# Designing a minibinder against an archaeal ERCC4 domain

The target is an ERCC4 domain-containing protein from Archaea, possibly just one domain of the full protein.

Target sequence: MKIIDNKNINEVRKEIKKIKKENKEEKVMVRAQDEYFNRKILEMKDVDVLVSPEIHSRKDFLKQRDSGLNEYMCKLASKNNIIIGIDIERIKRMEKKEKAKIISKIKQNISLCKKTNTIMTFVSERKYFKQEIISFFIVLKGSTEQAKKAADSYFALNL

Starting minibinder, 65 residues: NDEDEDEAEYSRELRRIINRARRVAAREDDDDDDDDDDDDERLARLAASLLDVFETLWKRARRRQ

Co-folded model of the target and the binder:
Amino acid sequence: MKIIDNKNINEVRKEIKKIKKENKEEKVMVRAQDEYFNRKILEMKDVDVLVSPEIHSRKDFLKQRDSGLNEYMCKLASKNNIIIGIDIERIKRMEKKEKAKIISKIKQNISLCKKTNTIMTFVSERKYFKQEIISFFIVLKGSTEQAKKAADSYFALNL
Amino acid sequence: NDEDEDEAEYSRELRRIINRARRVAAREDDDDDDDDDDDDERLARLAASLLDVFETLWKRARRRQ
Repeated sequence: MKIIDNKNINEVRKEIKKIKKENKEEKVMVRAQDEYFNRKILEMKDVDVLVSPEIHSRKDFLKQRDSGLNEYMCKLASKNNIIIGIDIERIKRMEKKEKAKIISKIKQNISLCKKTNTIMTFVSERKYFKQEIISFFIVLKGSTEQAKKAADSYFALNL
Repeated sequence: NDEDEDEAEYSRELRRIINRARRVAAREDDDDDDDDDDDDERLARLAASLLDVFETLWKRARRRQ
């Protein structure tokens, strides 16, 4: 289970084909980049998870409302069965102020994905209990249904 | 025994944080939304505290082995 971290969309497509050739059942996770890239990933049928759209490499210090998703992108994700992944371990390592900023962006994305029935979940090498995943979403005003789907998707991805 | 005590402490702390977040959300519904950004910041800090609880209890469990 590998996260593709490549800014070149054509190289990402090649990596996906290689993964699926070796194992059709292997889950494909792609790390988010800029908005154009993320839209292209969300149109793909063979991607399972877009990871961390709320964490940008571009200059966002003036764009505090830019959570990395909008309603259109969430609808694309839902349509193509693409999960929005939260790189929880990276968030844990952030400085206190940056951590709060990123979690606020995740809260906005929780609200967007709630409207569009887009699944969000944790992406992590550490094991989490169902209650831990559910509590994170509930604290950020996610619905009970959304939180349960996040937990179910987490365990399905980490089999 | 130590494992049972740790699980009880973990569950209690997790429930306390969840209950606090629910109280913050309830106030948003009752009051006019004059401090929306402030409430979002409070919820983000509560979620960050939750992450610290996960890490602290996980480290404690590992050290006892």

The site on the target is largely helical. It offers nonpolar side chains (I88, A100, I103, F136, V139, L140) alongside charged ones (E89, K92, K99, K107, R126, E132, K141). The binder meets it with two helices.

All structures and binding changes here are computed, not measured in a laboratory. Each candidate is built from the running best and compared with it.

## 1. Candidate A44->I

The A44->I variant's predicted affinity for the target increases. On the binder's second helix, alanine touches target A100 and I103. Isoleucine keeps these and reaches S104, probably filling space that a methyl group leaves empty, although binder A48 loses contact with target K99. This becomes the running best.

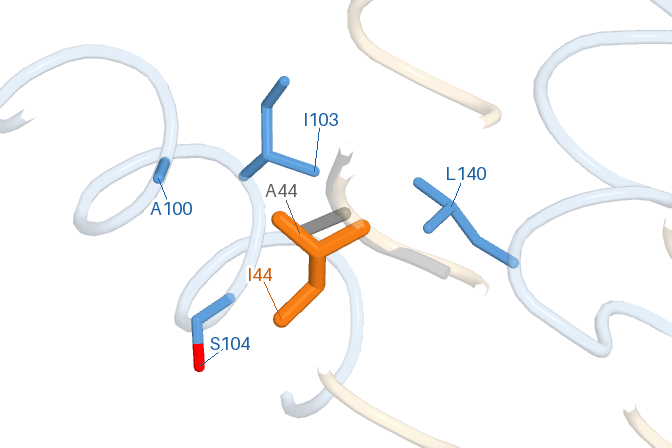
A44->I near target A100, I103, S104 and L140, with the old side chain gray, the new one orange and target residues blue. In every panel, a dashed line is a polar contact in that particular model; the discussion ignores those that don't recur across predictions.

## 2. Candidate L43->F

Predicted binding change for L43->F: a decrease. Leucine, on the second helix, lies against target K141. With phenylalanine the complex cannot be modelled reliably, so the new contacts are unknown; a rigid ring may fit poorly beside the lysine. L43 stays.

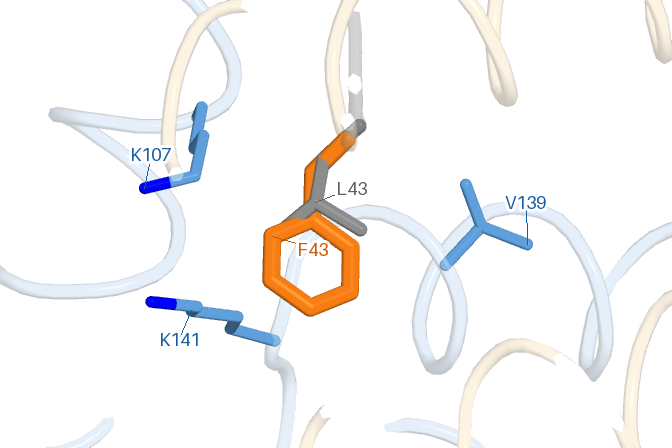
L43->F near target K107, V139 and K141.

## 3. Candidate A21->V, I44->V, L50->V, F54->M

With A21->V, I44->V, L50->V and F54->M on the binder, predicted affinity falls far below the running best. The original residues cover much of the site: A21 meets target V139, I44 the patch around I103, L50 meets S135 and F136, and F54 meets F122, Y128 and E132. No dependable pose emerges, and no single substitution can be blamed. All are discarded.

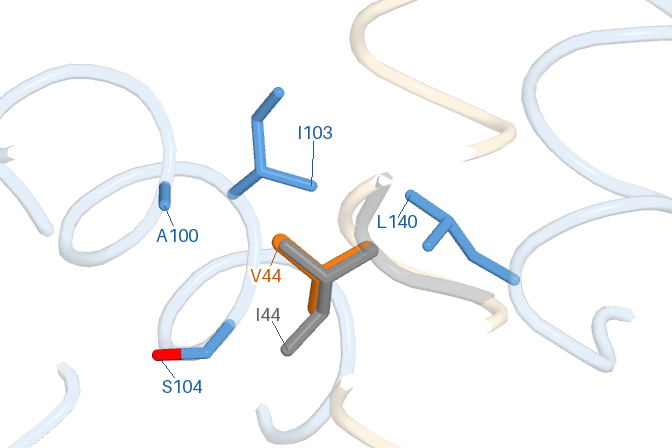
I44->V near target A100, I103, S104 and L140.

## 4. Candidate A21->P

The A21->P variant's predicted affinity decreases. Alanine sits in the first helix against target V139, while the proline variant has no reliable placement. Proline lacks the backbone NH needed for helical hydrogen bonding and may distort this helix. A21 stays.

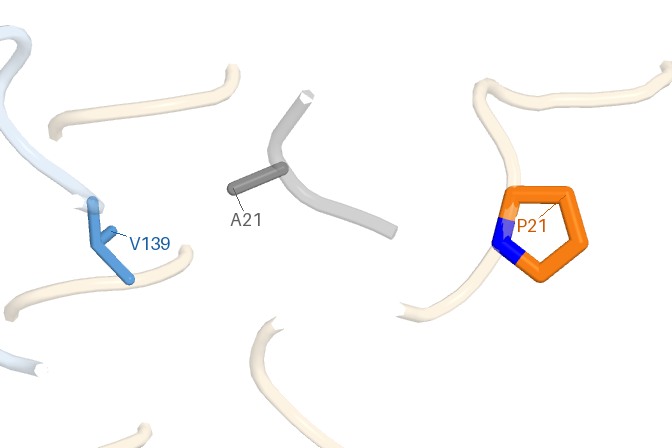
A21->P near target V139, with the variant laid onto the earlier design's pose.

## 5. Candidate L50->F

Predicted binding change for L50->F: a large decrease. Leucine, on the second helix, rests on target S135 and F136. Phenylalanine leaves the binder's placement uncertain, suggesting that this spot needs leucine's size and shape as well as its hydrophobicity. L50 stays.

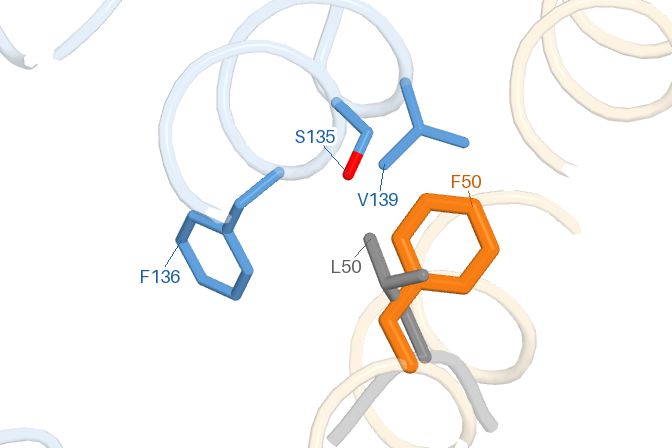
L50->F near target S135, F136 and V139.

## 6. Candidate E55->Q

With E55->Q on the binder, predicted affinity roughly matches the running best. Glutamate forms salt bridges with target K92 and R126 but also lies near the negative E89. Glutamine only grazes K92. Losing attraction and repulsion together may cancel out. E55 stays.

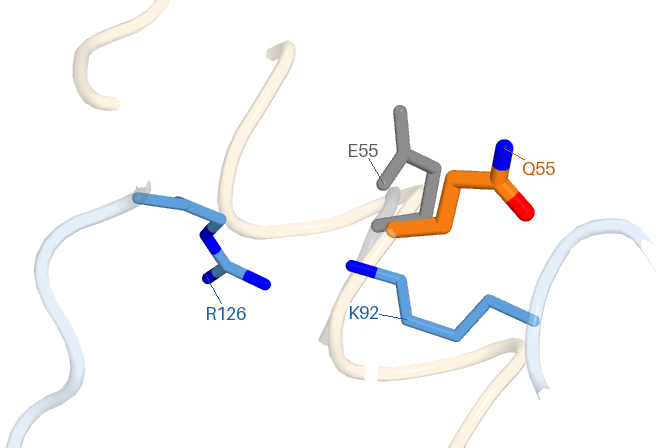
E55->Q near target K92 and R126.

## 7. Candidate A61->R

The A61->R variant's predicted affinity increases. Alanine, near the end of the second helix, makes no lasting target contact. Arginine reaches the target's loop residue F129, where its long chain and flat guanidinium group plausibly suit the aromatic ring. This becomes the running best.

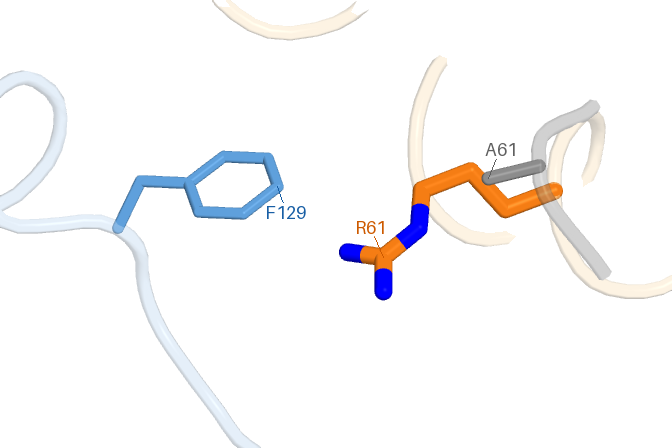
A61->R near target F129.

## 8. Candidate I44->F

Predicted binding change for I44->F: a large decrease. Isoleucine fits against target A100, I103 and S104, whereas phenylalanine yields no trustworthy pose. Together with the gain over alanine, this suggests a space with room for isoleucine but not an aromatic ring. I44 stays.

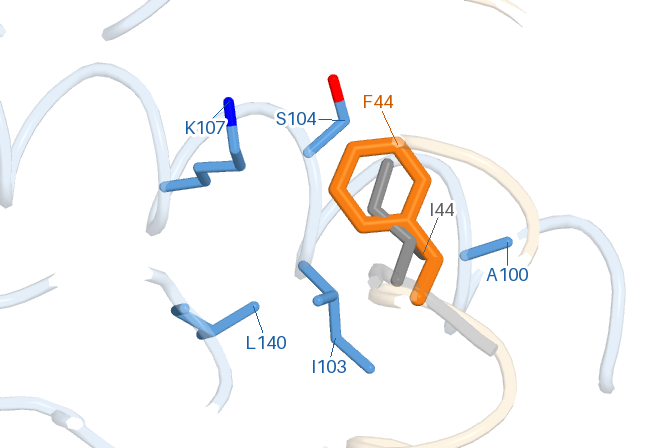
I44->F near target A100, I103, S104, K107 and L140.

## 9. Candidate L14->I

With L14->I on the binder, predicted affinity rises above the running best. Leucine, on the first helix, touches target Q131 and S135; isoleucine touches E132 instead. The side chains differ only in branching, and the shifted contacts do not clearly explain the gain. The substitution is carried forward.

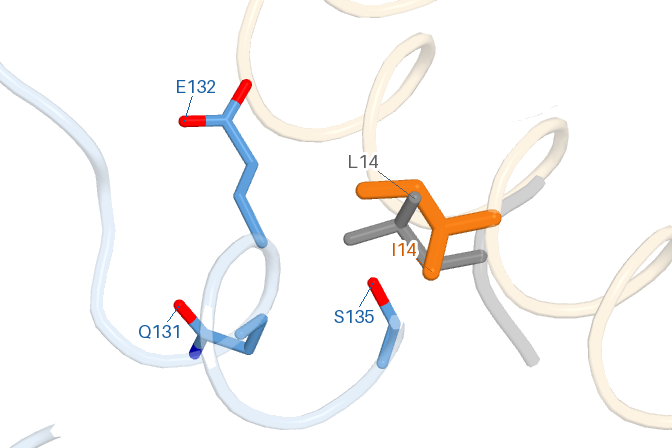
L14->I near target Q131, E132 and S135.

## 10. Candidate F54->L

The F54->L variant's predicted affinity increases. Phenylalanine, on the second helix, contacts target F122, Y128 and E132. Leucine keeps Y128 and E132 but gives up F122, and binder L51 loses target K92. Lost contacts cannot explain a gain by themselves; perhaps the smaller side chain seats the helix more comfortably. This becomes the running best.

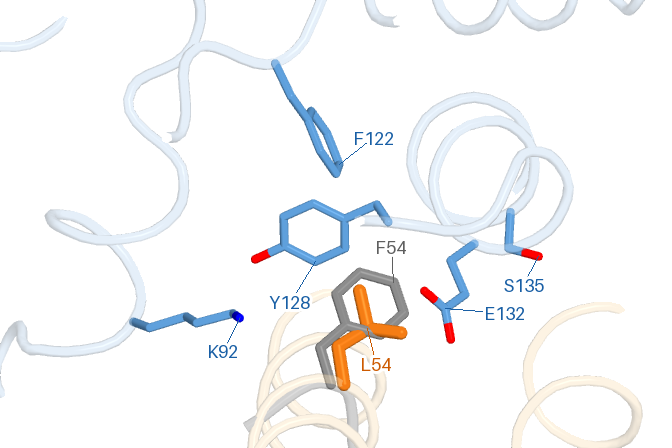
F54->L near target K92, F122, Y128, E132 and S135.

## 11. Candidate N1->S

Predicted binding change for N1->S: essentially none. Neither asparagine nor serine makes steady target contact from the binder's N-terminal loop, which fits the unchanged result. N1 stays.

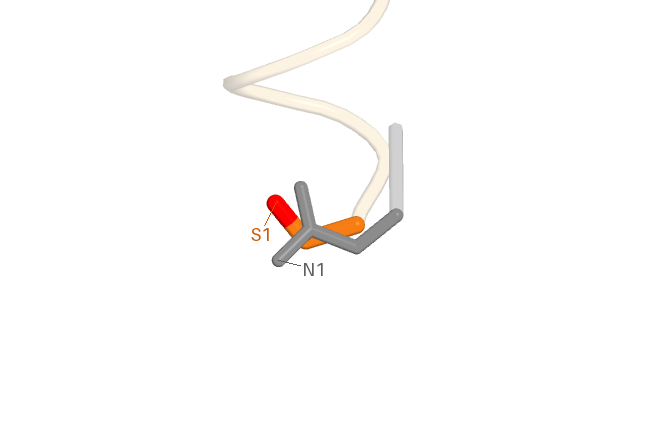
N1->S, with no target residue close enough to be drawn.

## 12. Candidate L51->E

With L51->E on the binder, predicted affinity drops far below the running best. Leucine, on the second helix, nestles against target I88 and F136. The glutamate variant cannot be placed reliably. Burying a carboxylate among nonpolar groups is probably too costly, even with target lysines nearby. L51 stays.

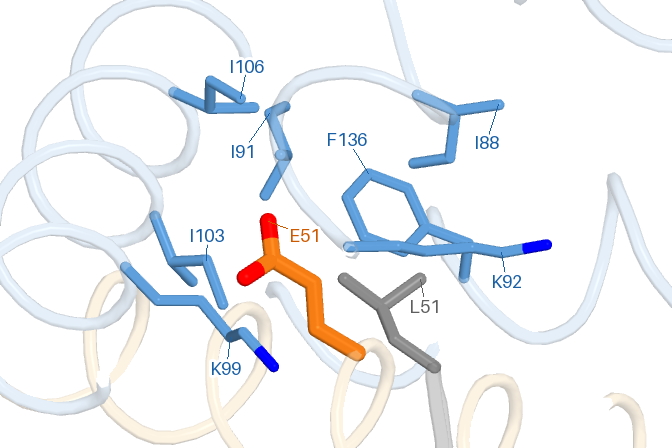
L51->E, laid onto the earlier design's pose, near target I88, K92, I103 and F136.

## 13. Candidate S11->T, I18->V, D40->H, W58->Y

The variant carrying S11->T, I18->V, D40->H and W58->Y gains predicted affinity. Binder position 11 still has no steady target contact, V18 keeps isoleucine's contact with target S135, and Y58 keeps tryptophan's with R126. At position 40, aspartate's salt bridge to target K107 gives way to histidine packing and hydrogen bonding with S104 and K107.

Elsewhere, binder E28 and D29 gain salt bridges to target K107 and K141 respectively, and binder I44 reaches K107. The contact changes cluster around these lysines, but no substitution is isolated, so none earns the credit alone. All are carried forward.

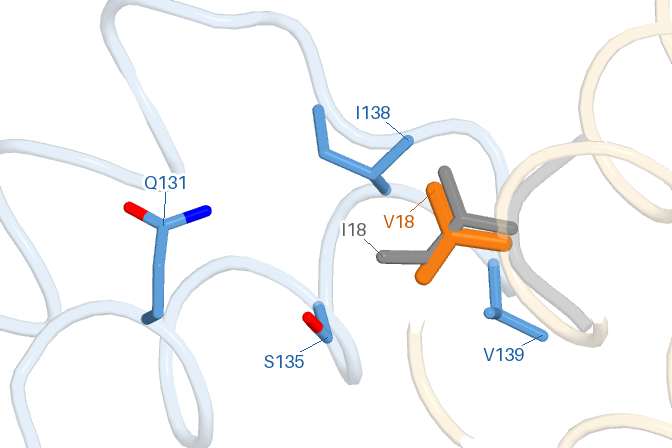
I18->V near target Q131, S135, I138 and V139.

## 14. Candidate K59->Q

Predicted binding change for K59->Q: essentially none. Lysine, on the second helix, has no persistent target contact, and glutamine merely brushes target R126, apparently too lightly to matter. K59 stays.

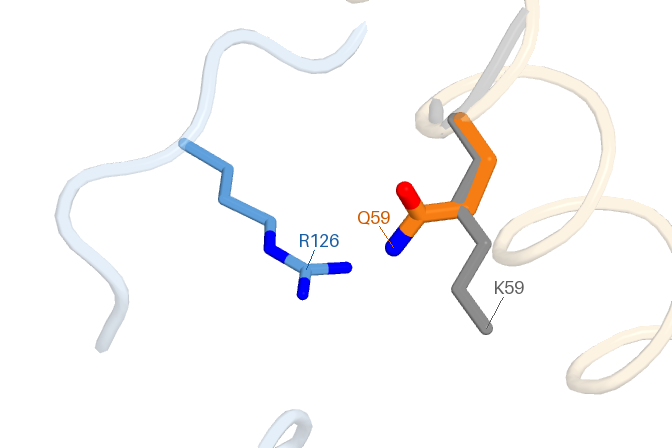
K59->Q near target R126.

## 15. Candidate R61->K

With R61->K on the binder, predicted affinity falls below the running best. Arginine now both lies against target F129 and forms a salt bridge with E132. Lysine loses the bridge and hardly reaches F129. Binder Y10 picks up target E132, while binder L54 loses target Y128. Positive charge alone seems insufficient; arginine's reach and flat end probably matter. R61 stays.

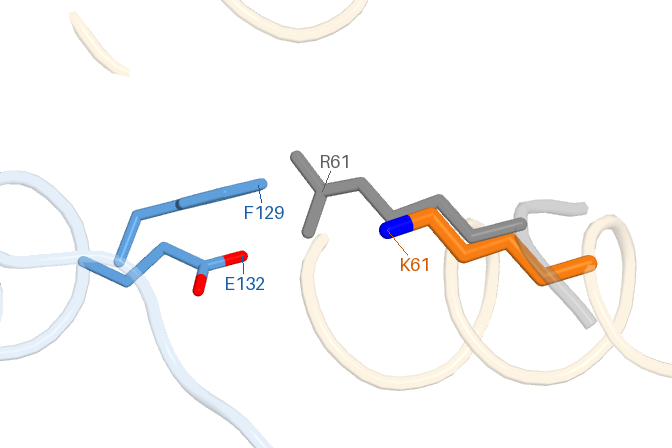
R61->K near target F129 and E132.

## 16. Candidate V18->I, I44->L, L50->I, R61->K

The variant carrying V18->I, I44->L, L50->I and R61->K loses predicted affinity sharply. Before the change, V18 meets target S135, I44 the patch from A100 to K107, L50 meets S135 and F136, and R61 meets F129 and E132. Afterwards there is no credible pose. R61->K is already unfavorable alone, but each substitution's share here is unknown. None is kept.

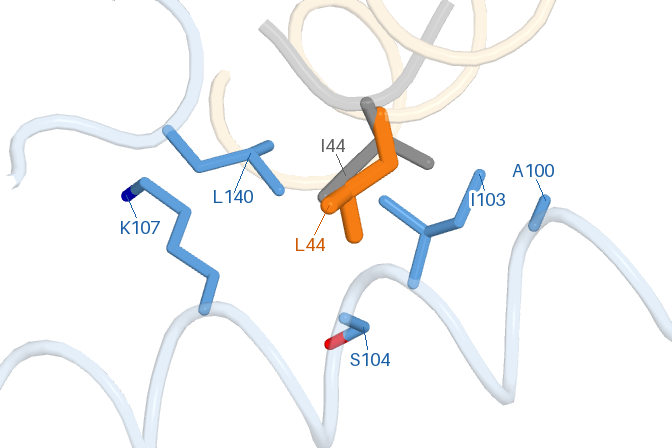
I44->L near target A100, I103, S104, K107 and L140.

## What this target wants from a binder

The best design overall is candidate 13, which carries S11->T, L14->I, I18->V, D40->H, A44->I, F54->L, W58->Y and A61->R. Its interface is modelled with confidence, and its predicted binding is far better than the starting design's.

Final sequence: NDEDEDEAEYTREIRRIVNRARRVAAREDDDDDDDDDDDHERLIRLAASLLDVLETLYKRRRRRQ

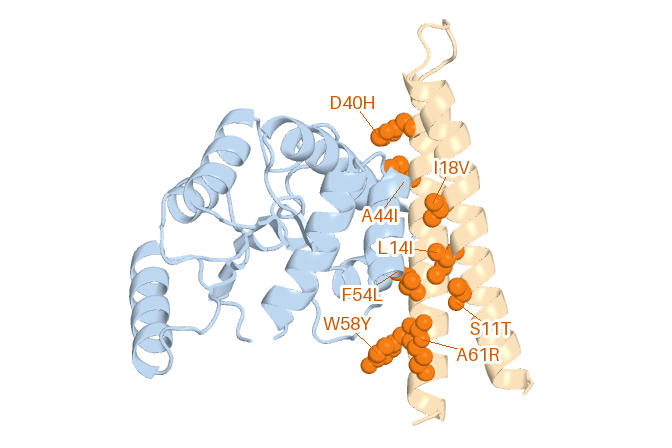
The whole final complex, with the target pale blue, the binder pale orange and side chains that differ from the start as orange spheres.

The predictions favor a closely fitted aliphatic face on the binder's second helix: L43 beside target K107 and K141, I44 against A100 and I103, L50 against S135 and F136, L51 against I88 and F136, and L54 against Y128 and E132. The first helix adds small side chains, with V18 on target S135 and A21 on V139.

Around this core, the predictions favor arginine at binder position 61, reaching target F129 and E132. The best model also places binder H40 against target S104 and K107, acidic E28 and D29 by the target's lysines, and Y58 on R126, though these are not tested singly. The charge at binder position 55 appears dispensable, and the substitutions tried at 1 and 59 make little difference.

The predictions disfavor phenylalanine at binder positions 43, 44 and 50, and prefer leucine to it at 54. They also argue against glutamate at 51, proline at 21 and lysine in place of R61.